Side-chain swaps in a minibinder against PduB

The target is the circularly permuted BMC domain of PduB, a bacterial microcompartment shell protein from Limosilactobacillus reuteri.

Target sequence: KAGHLELQFTARAAGAAHLGLGAVEGKAFGLICGCPSGIGVVMGDKALKTAGVEPLNFTSPSHGTSFSNEGCLTITGDSGAVRQAVMAGREVGLKLLSQF

Starting minibinder: SPLARPRLQFDAKDKQGRTRTLRVSYDEYEDEELSVEDLEVELENGEIVSFSELSDEEQEEVREQIRQMQ

The two are predicted to dock like this:
Amino acid sequence: KAGHLELQFTARAAGAAHLGLGAVEGKAFGLICGCPSGIGVVMGDKALKTAGVEPLNFTSPSHGTSFSNEGCLTITGDSGAVRQAVMAGREVGLKLLSQF
Amino acid sequence: SPLARPRLQFDAKDKQGRTRTLRVSYDEYEDEELSVEDLEVELENGEIVSFSELSDEEQEEVREQIRQMQ
């Protein structure tokens, strides 16, 4: 398989590592990442269109903020919404990987 | 190699009824079912414990959190 996904869901952000990624203390945090980066872009778009979450950051090689072949979206919001967004990104990411 | 590596973090009550944070990471493969009972769980202090060492409430929460991500 030429690519992979990384997914994170934190129900309540509180630790320094999550807060250093821009997470909001007390809110949920999600990370939606796809390799190659084009998969990550599609996953992130689906996630933001699926649920009312706030985007924190997006990195990819084509935007000069990533040193890997990954596209990564980080999000915050209500735990239900963040979970839905991460799941939506996962679903489309897995579908795209199956085509490789 | 795995298709995805989900990483989950959430709170649950330990054997003394006190809330603590659990971190669970697992790999997803195309044709392989996850065995939750074989997972190692990381505590906030970095300590690694096996699934069987968790309280009943923690074990149920791990299962529910993984189910919700499927």

Every structure and outcome here is a computed prediction, not a measurement.

1. Q: Does Leu3→Pro + Ala4→Glu + Leu34→Phe reduce the binder's predicted affinity? In the binder's first strand, Leu3 rests against target Lys1 and hydrogen-bonds backbone to backbone with target Leu5, which binder Ala4 also touches. Leu34 sits in a loop with no lasting target contact. A: Yes, predicted affinity falls sharply, and the starting design remains the current lead. The mutant cannot be placed reliably on the target. Proline lacks the backbone NH used in strand pairing, which makes it a plausible cause, but the swaps are not tested separately.

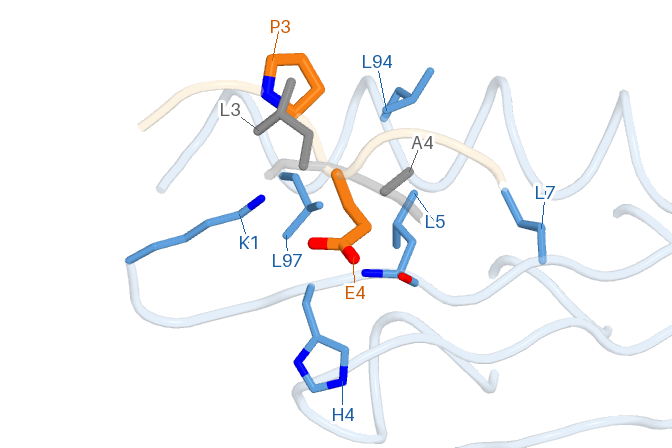
Leu3→Pro and Ala4→Glu, with old side chains in gray, new ones in orange, and target Lys1, His4, Leu5, Leu7, Leu94 and Leu97 in blue. In every panel, a dashed line is a polar contact in that particular model; the discussion ignores those that don't recur across predictions.

2. Q: Is Met69→Arg predicted to be deleterious to binding? Met69, on the binder's helix, nestles against Val86 and Met87 of a target helix. A: Yes, it is predicted to be severely deleterious, and the swap is dropped. No trustworthy bound arrangement emerges. The likely problem is that a charged side chain suits this greasy patch much less well than methionine does.

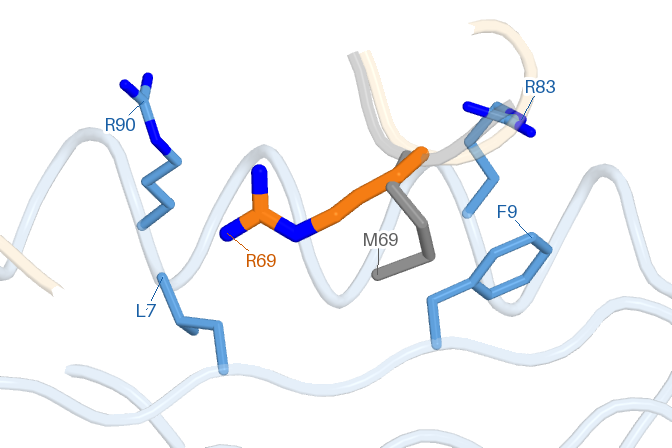
Met69→Arg with target Leu7, Phe9, Arg83 and Arg90, the earlier binder superimposed on the mutant's pose.

3. Q: How is the Gln9→Glu mutant expected to bind compared with the current lead? In the binder's first strand, Gln9 pairs with the backbone of target Phe9 and Ala11 and lies against Thr10. A: It is expected to bind more tightly, and it becomes the current lead. Glu9 makes the same contacts, while binder Met69 gains contact with target Arg83. A negative charge might suit the nearby target Arg12, but Glu9 forms no salt bridge, so the contacts leave the gain largely unexplained.

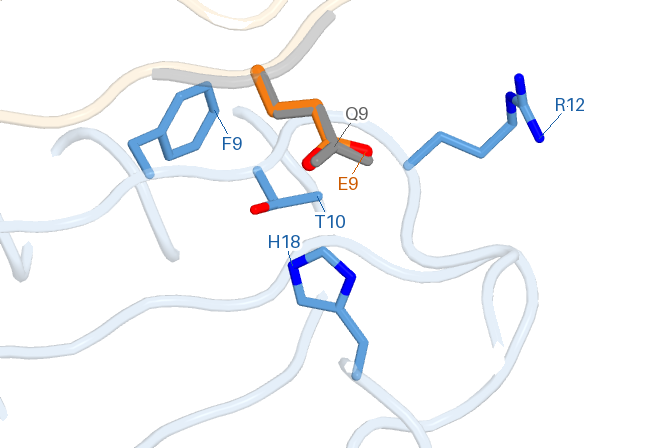
Gln9→Glu with target Phe9, Thr10, Arg12 and His18.

4. Q: Which direction does predicted affinity move with Arg5→Tyr? Arg5, also in the binder's first strand, hydrogen-bonds to target His4 and pairs with the backbone of target Leu5. A: The prediction moves steeply downward, and the current lead stays. The mutant has no dependable position on the target, so there are no new contacts to read. Losing the bond to His4 may matter in this particular sequence, though that is only a guess.

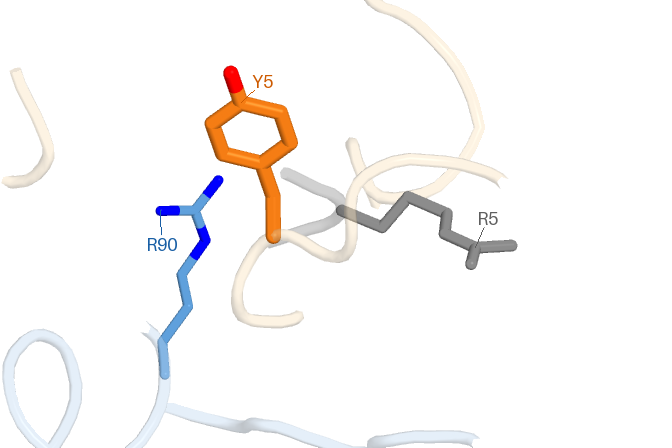
Arg5→Tyr with target Arg90, the earlier binder superimposed on the mutant's pose.

5. Q: Does Arg5→Tyr + Pro6→Ile + Glu61→Lys weaken or strengthen modelled binding? Binder Arg5 bonds to target His4 and Leu5, Pro6 only grazes target Leu7, and Glu61, on the binder's helix, has no regular target partner. A: It strengthens modelled binding, and all three swaps join the current lead. Tyr5 pairs with the backbone of target Leu5 and Leu7 and leans on Glu6. Ile6 settles against target Leu7, although binder Met69 lets go of target Val86. Since Arg5→Tyr alone does so badly, one or both companions must change the picture. Removing Pro6 is the likelier explanation, because proline tends to distort a strand, but Lys61 cannot be ruled out.

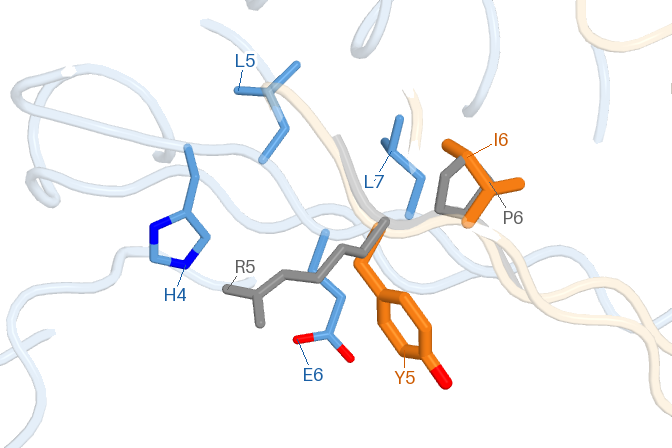
Arg5→Tyr and Pro6→Ile with target His4, Leu5, Glu6 and Leu7.

6. Q: Does Leu3→Val + Arg7→Gln + Arg23→Lys reduce predicted affinity? Binder Leu3 now touches target Lys1, Leu94 and Leu97 while pairing with Leu5. Binder Arg7 pairs with target Leu7 and Phe9, and both touches and hydrogen-bonds to Gln8. Arg23, in the binder's second strand, makes no consistent contact. A: Yes, predicted affinity decreases, and the mutant is set aside. Gln7 preserves the arginine's contacts and Lys23 stays uninvolved, but the shorter Val3 no longer reaches target Leu97. Elsewhere, binder Asp11 loses its salt bridge to target Arg12 and Met69 leaves target Met87, while binder Glu32 gains a bridge to target Arg90. Thinner hydrophobic packing probably contributes, though no single swap can be blamed.

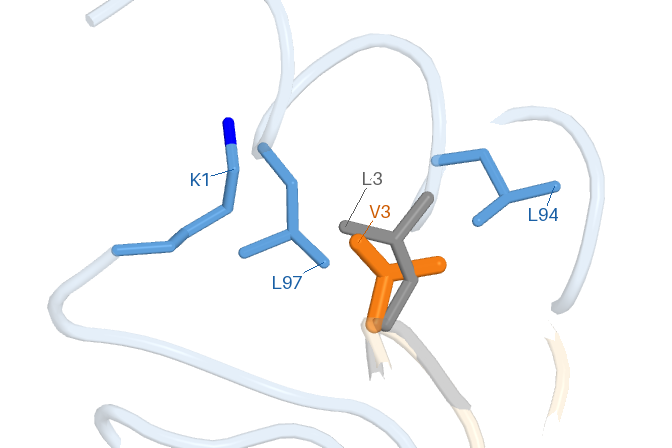
Leu3→Val with target Lys1, Leu94 and Leu97.

7. Q: Is Ile6→Val + Ile66→Val deleterious to computed binding? Binder Ile6 sits against target Leu7, while Ile66, on the binder's helix, has no lasting contact with the target. A: No, it is computed to be slightly advantageous, and both swaps are carried forward. Val6 only brushes Leu7, and Val66 remains outside the interface. Valine, like isoleucine, is branched close to the backbone and favors strands, so the pairing geometry probably survives. The contacts do not account for the small gain.

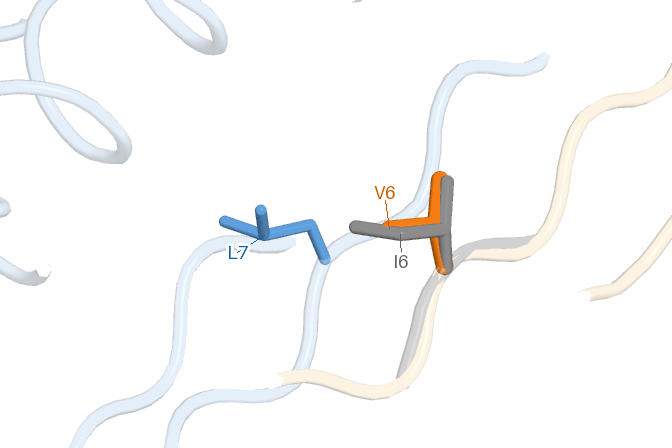
Ile6→Val with target Leu7.

8. Q: How is the Gln70→Trp mutant predicted to bind compared with the current lead? Gln70, the binder's C-terminal residue, skims target Met87 and Arg90. A: It is predicted to bind more weakly and is not kept. Trp70 makes equally marginal contact. Its neighbor Met69 loses its packing against target Arg83 and Met87 and its backbone hydrogen bond to Arg90, although binder Val6 draws closer to target Leu7. The bulky ring seems to unsettle Met69 without offering a replacement.

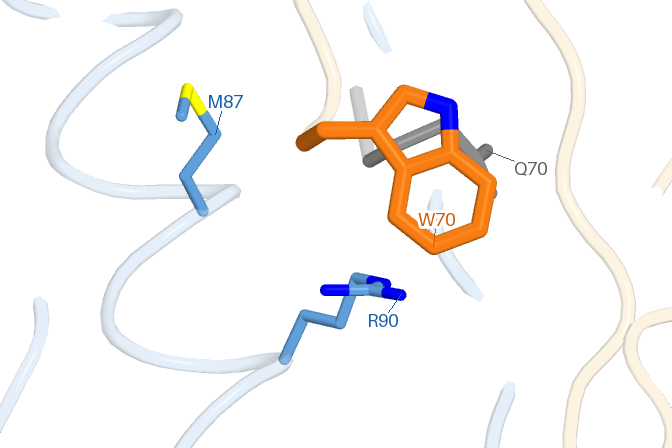
Gln70→Trp with target Met87 and Arg90.

9. Q: Which way does computed affinity move with Val6→Trp + Glu9→His + Asp11→Tyr? Along the binder's first strand, Val6 brushes target Leu7, Glu9 pairs with target Phe9 and Ala11 and touches Thr10, and Asp11 forms a salt bridge with target Arg12. A: Computed affinity moves far downward, so the current lead holds. Yet the new residues make plenty of contact. Trp6 reaches target Leu7, Val86, Met87 and Arg90. His9 keeps the old contacts, adds a hydrogen bond to target Thr10 and touches His18. Tyr11 lies against target Arg12 and bonds to its backbone. However, the salt bridge is gone, as are the contacts of binder Leu3, Tyr5 and Gln65 with target Leu97, Glu6 and Arg83, respectively. Removing negative charge near Arg12, or crowding the interface with tryptophan, may cost more than the added packing returns.

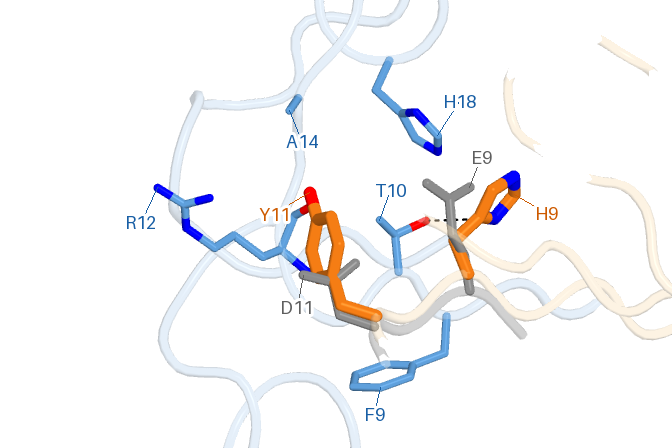
Glu9→His and Asp11→Tyr with target Phe9, Thr10, Arg12, Ala14 and His18.

10. Q: Does Pro2→Trp + Glu9→His + Phe10→Tyr weaken or strengthen predicted binding? Binder Pro2, in the N-terminal loop, lightly touches target His4. Glu9 lies along target Phe9, Thr10 and Ala11, and binder Phe10 just reaches Ala11. A: It greatly weakens predicted binding, and none of the swaps is kept. The complex is too uncertain for its contacts to be interpreted. His9 is shared with the previous mutant, which casts suspicion on it, but in both cases it has company.

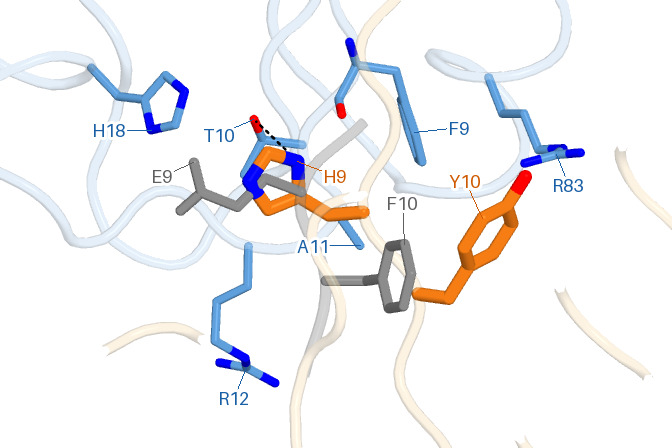
Glu9→His and Phe10→Tyr with target Phe9, Thr10, Ala11, Arg12, His18 and Arg83.

11. Q: Does Met69→Val reduce modelled affinity? In the current lead, Met69 rests on target Arg83 and Met87, and its backbone hydrogen-bonds to target Arg90. A: Yes, modelled affinity decreases, so methionine stays. Val69 scarcely reaches Met87 and Arg90, and binder Gln65 loses its bond to Arg83, though the backbone of binder Pro2 gains one to target His4. Taken with the arginine result, this suggests that the site needs a side chain that is both nonpolar and long.

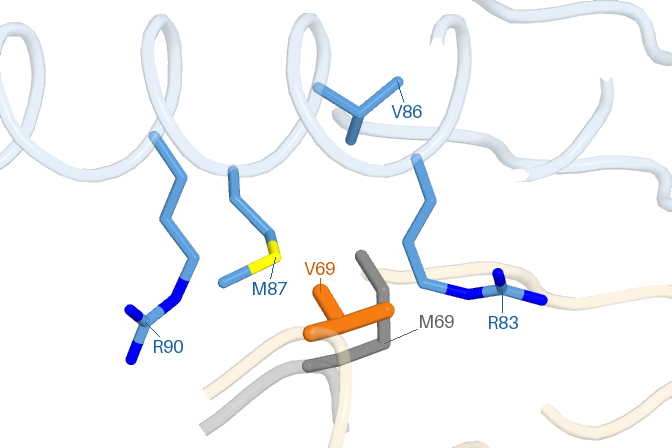
Met69→Val with target Arg83, Val86, Met87 and Arg90.

12. Q: Is Val6→Met expected to be deleterious to binding? Binder Val6 makes only glancing contact with target Leu7. A: No, it is predicted to be about neutral, and the current lead keeps valine. Met6 lies against target Leu7 and Arg90, and binder Met69 regains target Val86. The extra packing brings no evident benefit, perhaps because position 6 matters more for the shape of the strand than for its reach.

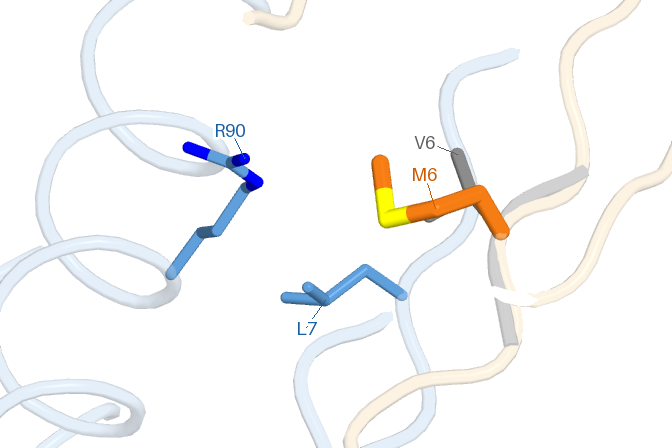
Val6→Met with target Leu7 and Arg90.

13. Q: How does predicted binding of Ser1→Glu + Val6→Ile + Gln68→Tyr compare with the current lead's? Binder Ser1 and Val6 graze target Lys1 and Leu7, respectively. Gln68, on the binder's helix, lies against target Arg83 and hydrogen-bonds to it. A: The mutant is predicted to bind more weakly and is discarded. Glu1 forms a salt bridge with Lys1, and Ile6 closes on Leu7. Tyr68 touches target Arg83 and Met87, but its hydrogen bond goes to target Gln84. Binder Met69 shifts from Arg83 toward target Val86 and Arg90. Because Ile6 is tolerated in an earlier lead, the rearrangement around Arg83 is a reasonable, unproven suspect.

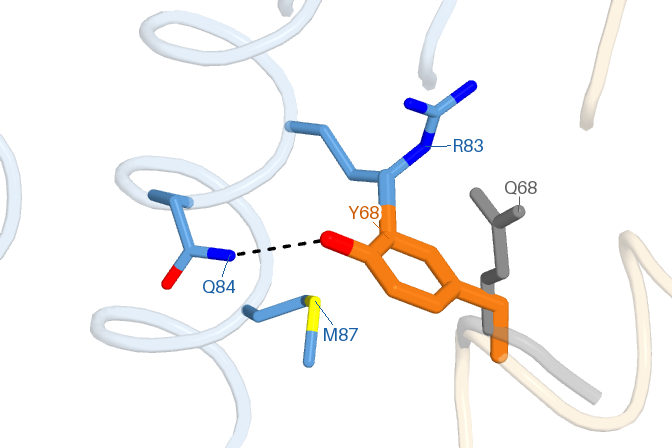
Gln68→Tyr with target Arg83, Gln84 and Met87.

14. Q: Which direction does predicted affinity take with Glu28→Asp + Gln65→Tyr + Met69→Asp? Glu28, in the binder's second strand, forms a salt bridge with target Arg90. On the binder's helix, Gln65 hydrogen-bonds to target Arg83, and Met69 engages target Arg83, Met87 and Arg90. A: Predicted affinity goes sharply downward, leaving the current lead unchanged. Asp28 keeps the bridge, and Tyr65 touches target Phe9 and Arg83, bonding to the latter through its backbone. Asp69, however, has no stable contact. Binder Gln68 abandons Arg83 for Met87, while the backbone of binder Glu64 picks up Arg83. A short, charged residue on methionine's hydrophobic patch is the likeliest culprit, in keeping with the single swaps at position 69.

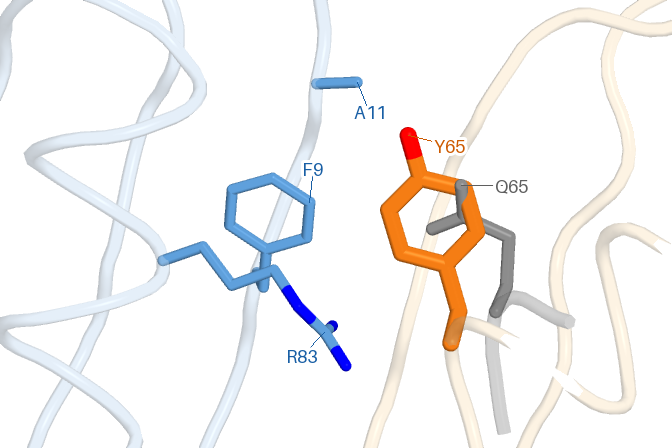
Gln65→Tyr with target Phe9, Ala11 and Arg83.

15. Q: Does Val6→Ile + Glu9→Gln weaken or strengthen computed binding? Binder Val6 skims target Leu7, while Glu9 pairs with target Phe9 and Ala11 and touches Thr10. A: Neither; computed binding is roughly steady, and the current lead is retained. Ile6 meets Leu7 more fully, and Gln9 keeps the glutamate's contacts. Binder Ser1 settles against target Lys1, Tyr5 trades target Glu6 for His4, and Arg7 and Met69 lose their packing against target Gln8 and Arg83, respectively. The earlier advantage of Glu9 may depend on the surrounding sequence, or Ile6 may offset its loss.

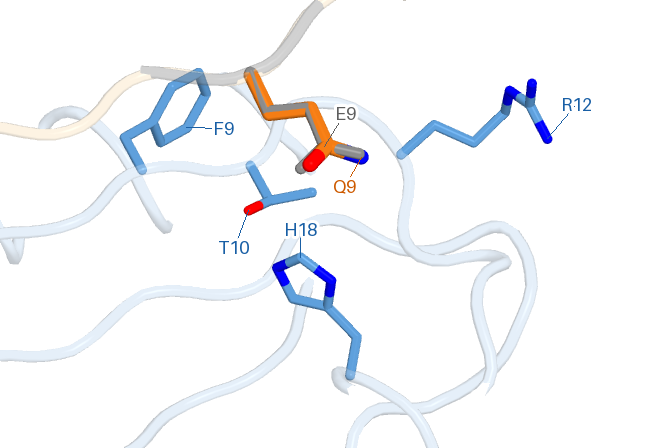
Glu9→Gln with target Phe9, Thr10, Arg12 and His18.

The best design overall is mutant 7, which differs from the start by Arg5→Tyr + Pro6→Val + Gln9→Glu + Glu61→Lys + Ile66→Val. It is predicted to bind far better than the starting design, and its interface is modelled with confidence.

Final sequence: SPLAYVRLEFDAKDKQGRTRTLRVSYDEYEDEELSVEDLEVELENGEIVSFSELSDEEQEKVREQVRQMQ

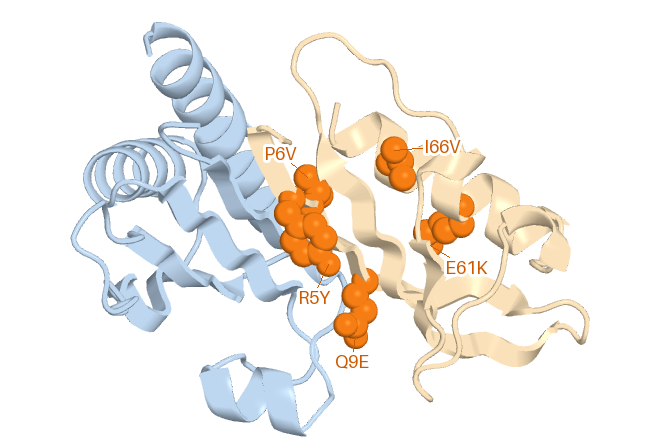
The whole final complex, with the target in pale blue, the binder in pale orange and the side chains that differ from the start as orange spheres.

For this target, the predictions favor a regular binder strand whose positions 3, 5, 7 and 9 pair with the backbone of target Leu5, Leu7, Phe9 and Ala11. At one end, binder Leu3 is long enough to reach target Leu94 and Leu97. At the other, the acidic Asp11 meets target Arg12. Between them, position 6 accepts valine, isoleucine or methionine, and position 9 takes glutamate or, in one context, glutamine. Tyr5 fares well only in designs that also replace Pro6 and Glu61.

Against the target's helix, the predictions favor a long, nonpolar methionine at binder position 69, the clearest side-chain preference seen. Around it, the best design has Gln65 and Gln68 hydrogen-bonding to target Arg83, and an acid at position 28 facing target Arg90.

The predictions argue against charged or short residues at position 69 and tryptophan at position 70. More tentatively, since these swaps come in groups, they disfavor proline in the pairing strand, histidine at position 9, and aromatic replacements for Asp11 or Gln68. Larger side chains often touch more of this target without improving predicted binding, so the strand pairing and the fit of Met69 are the features to protect first.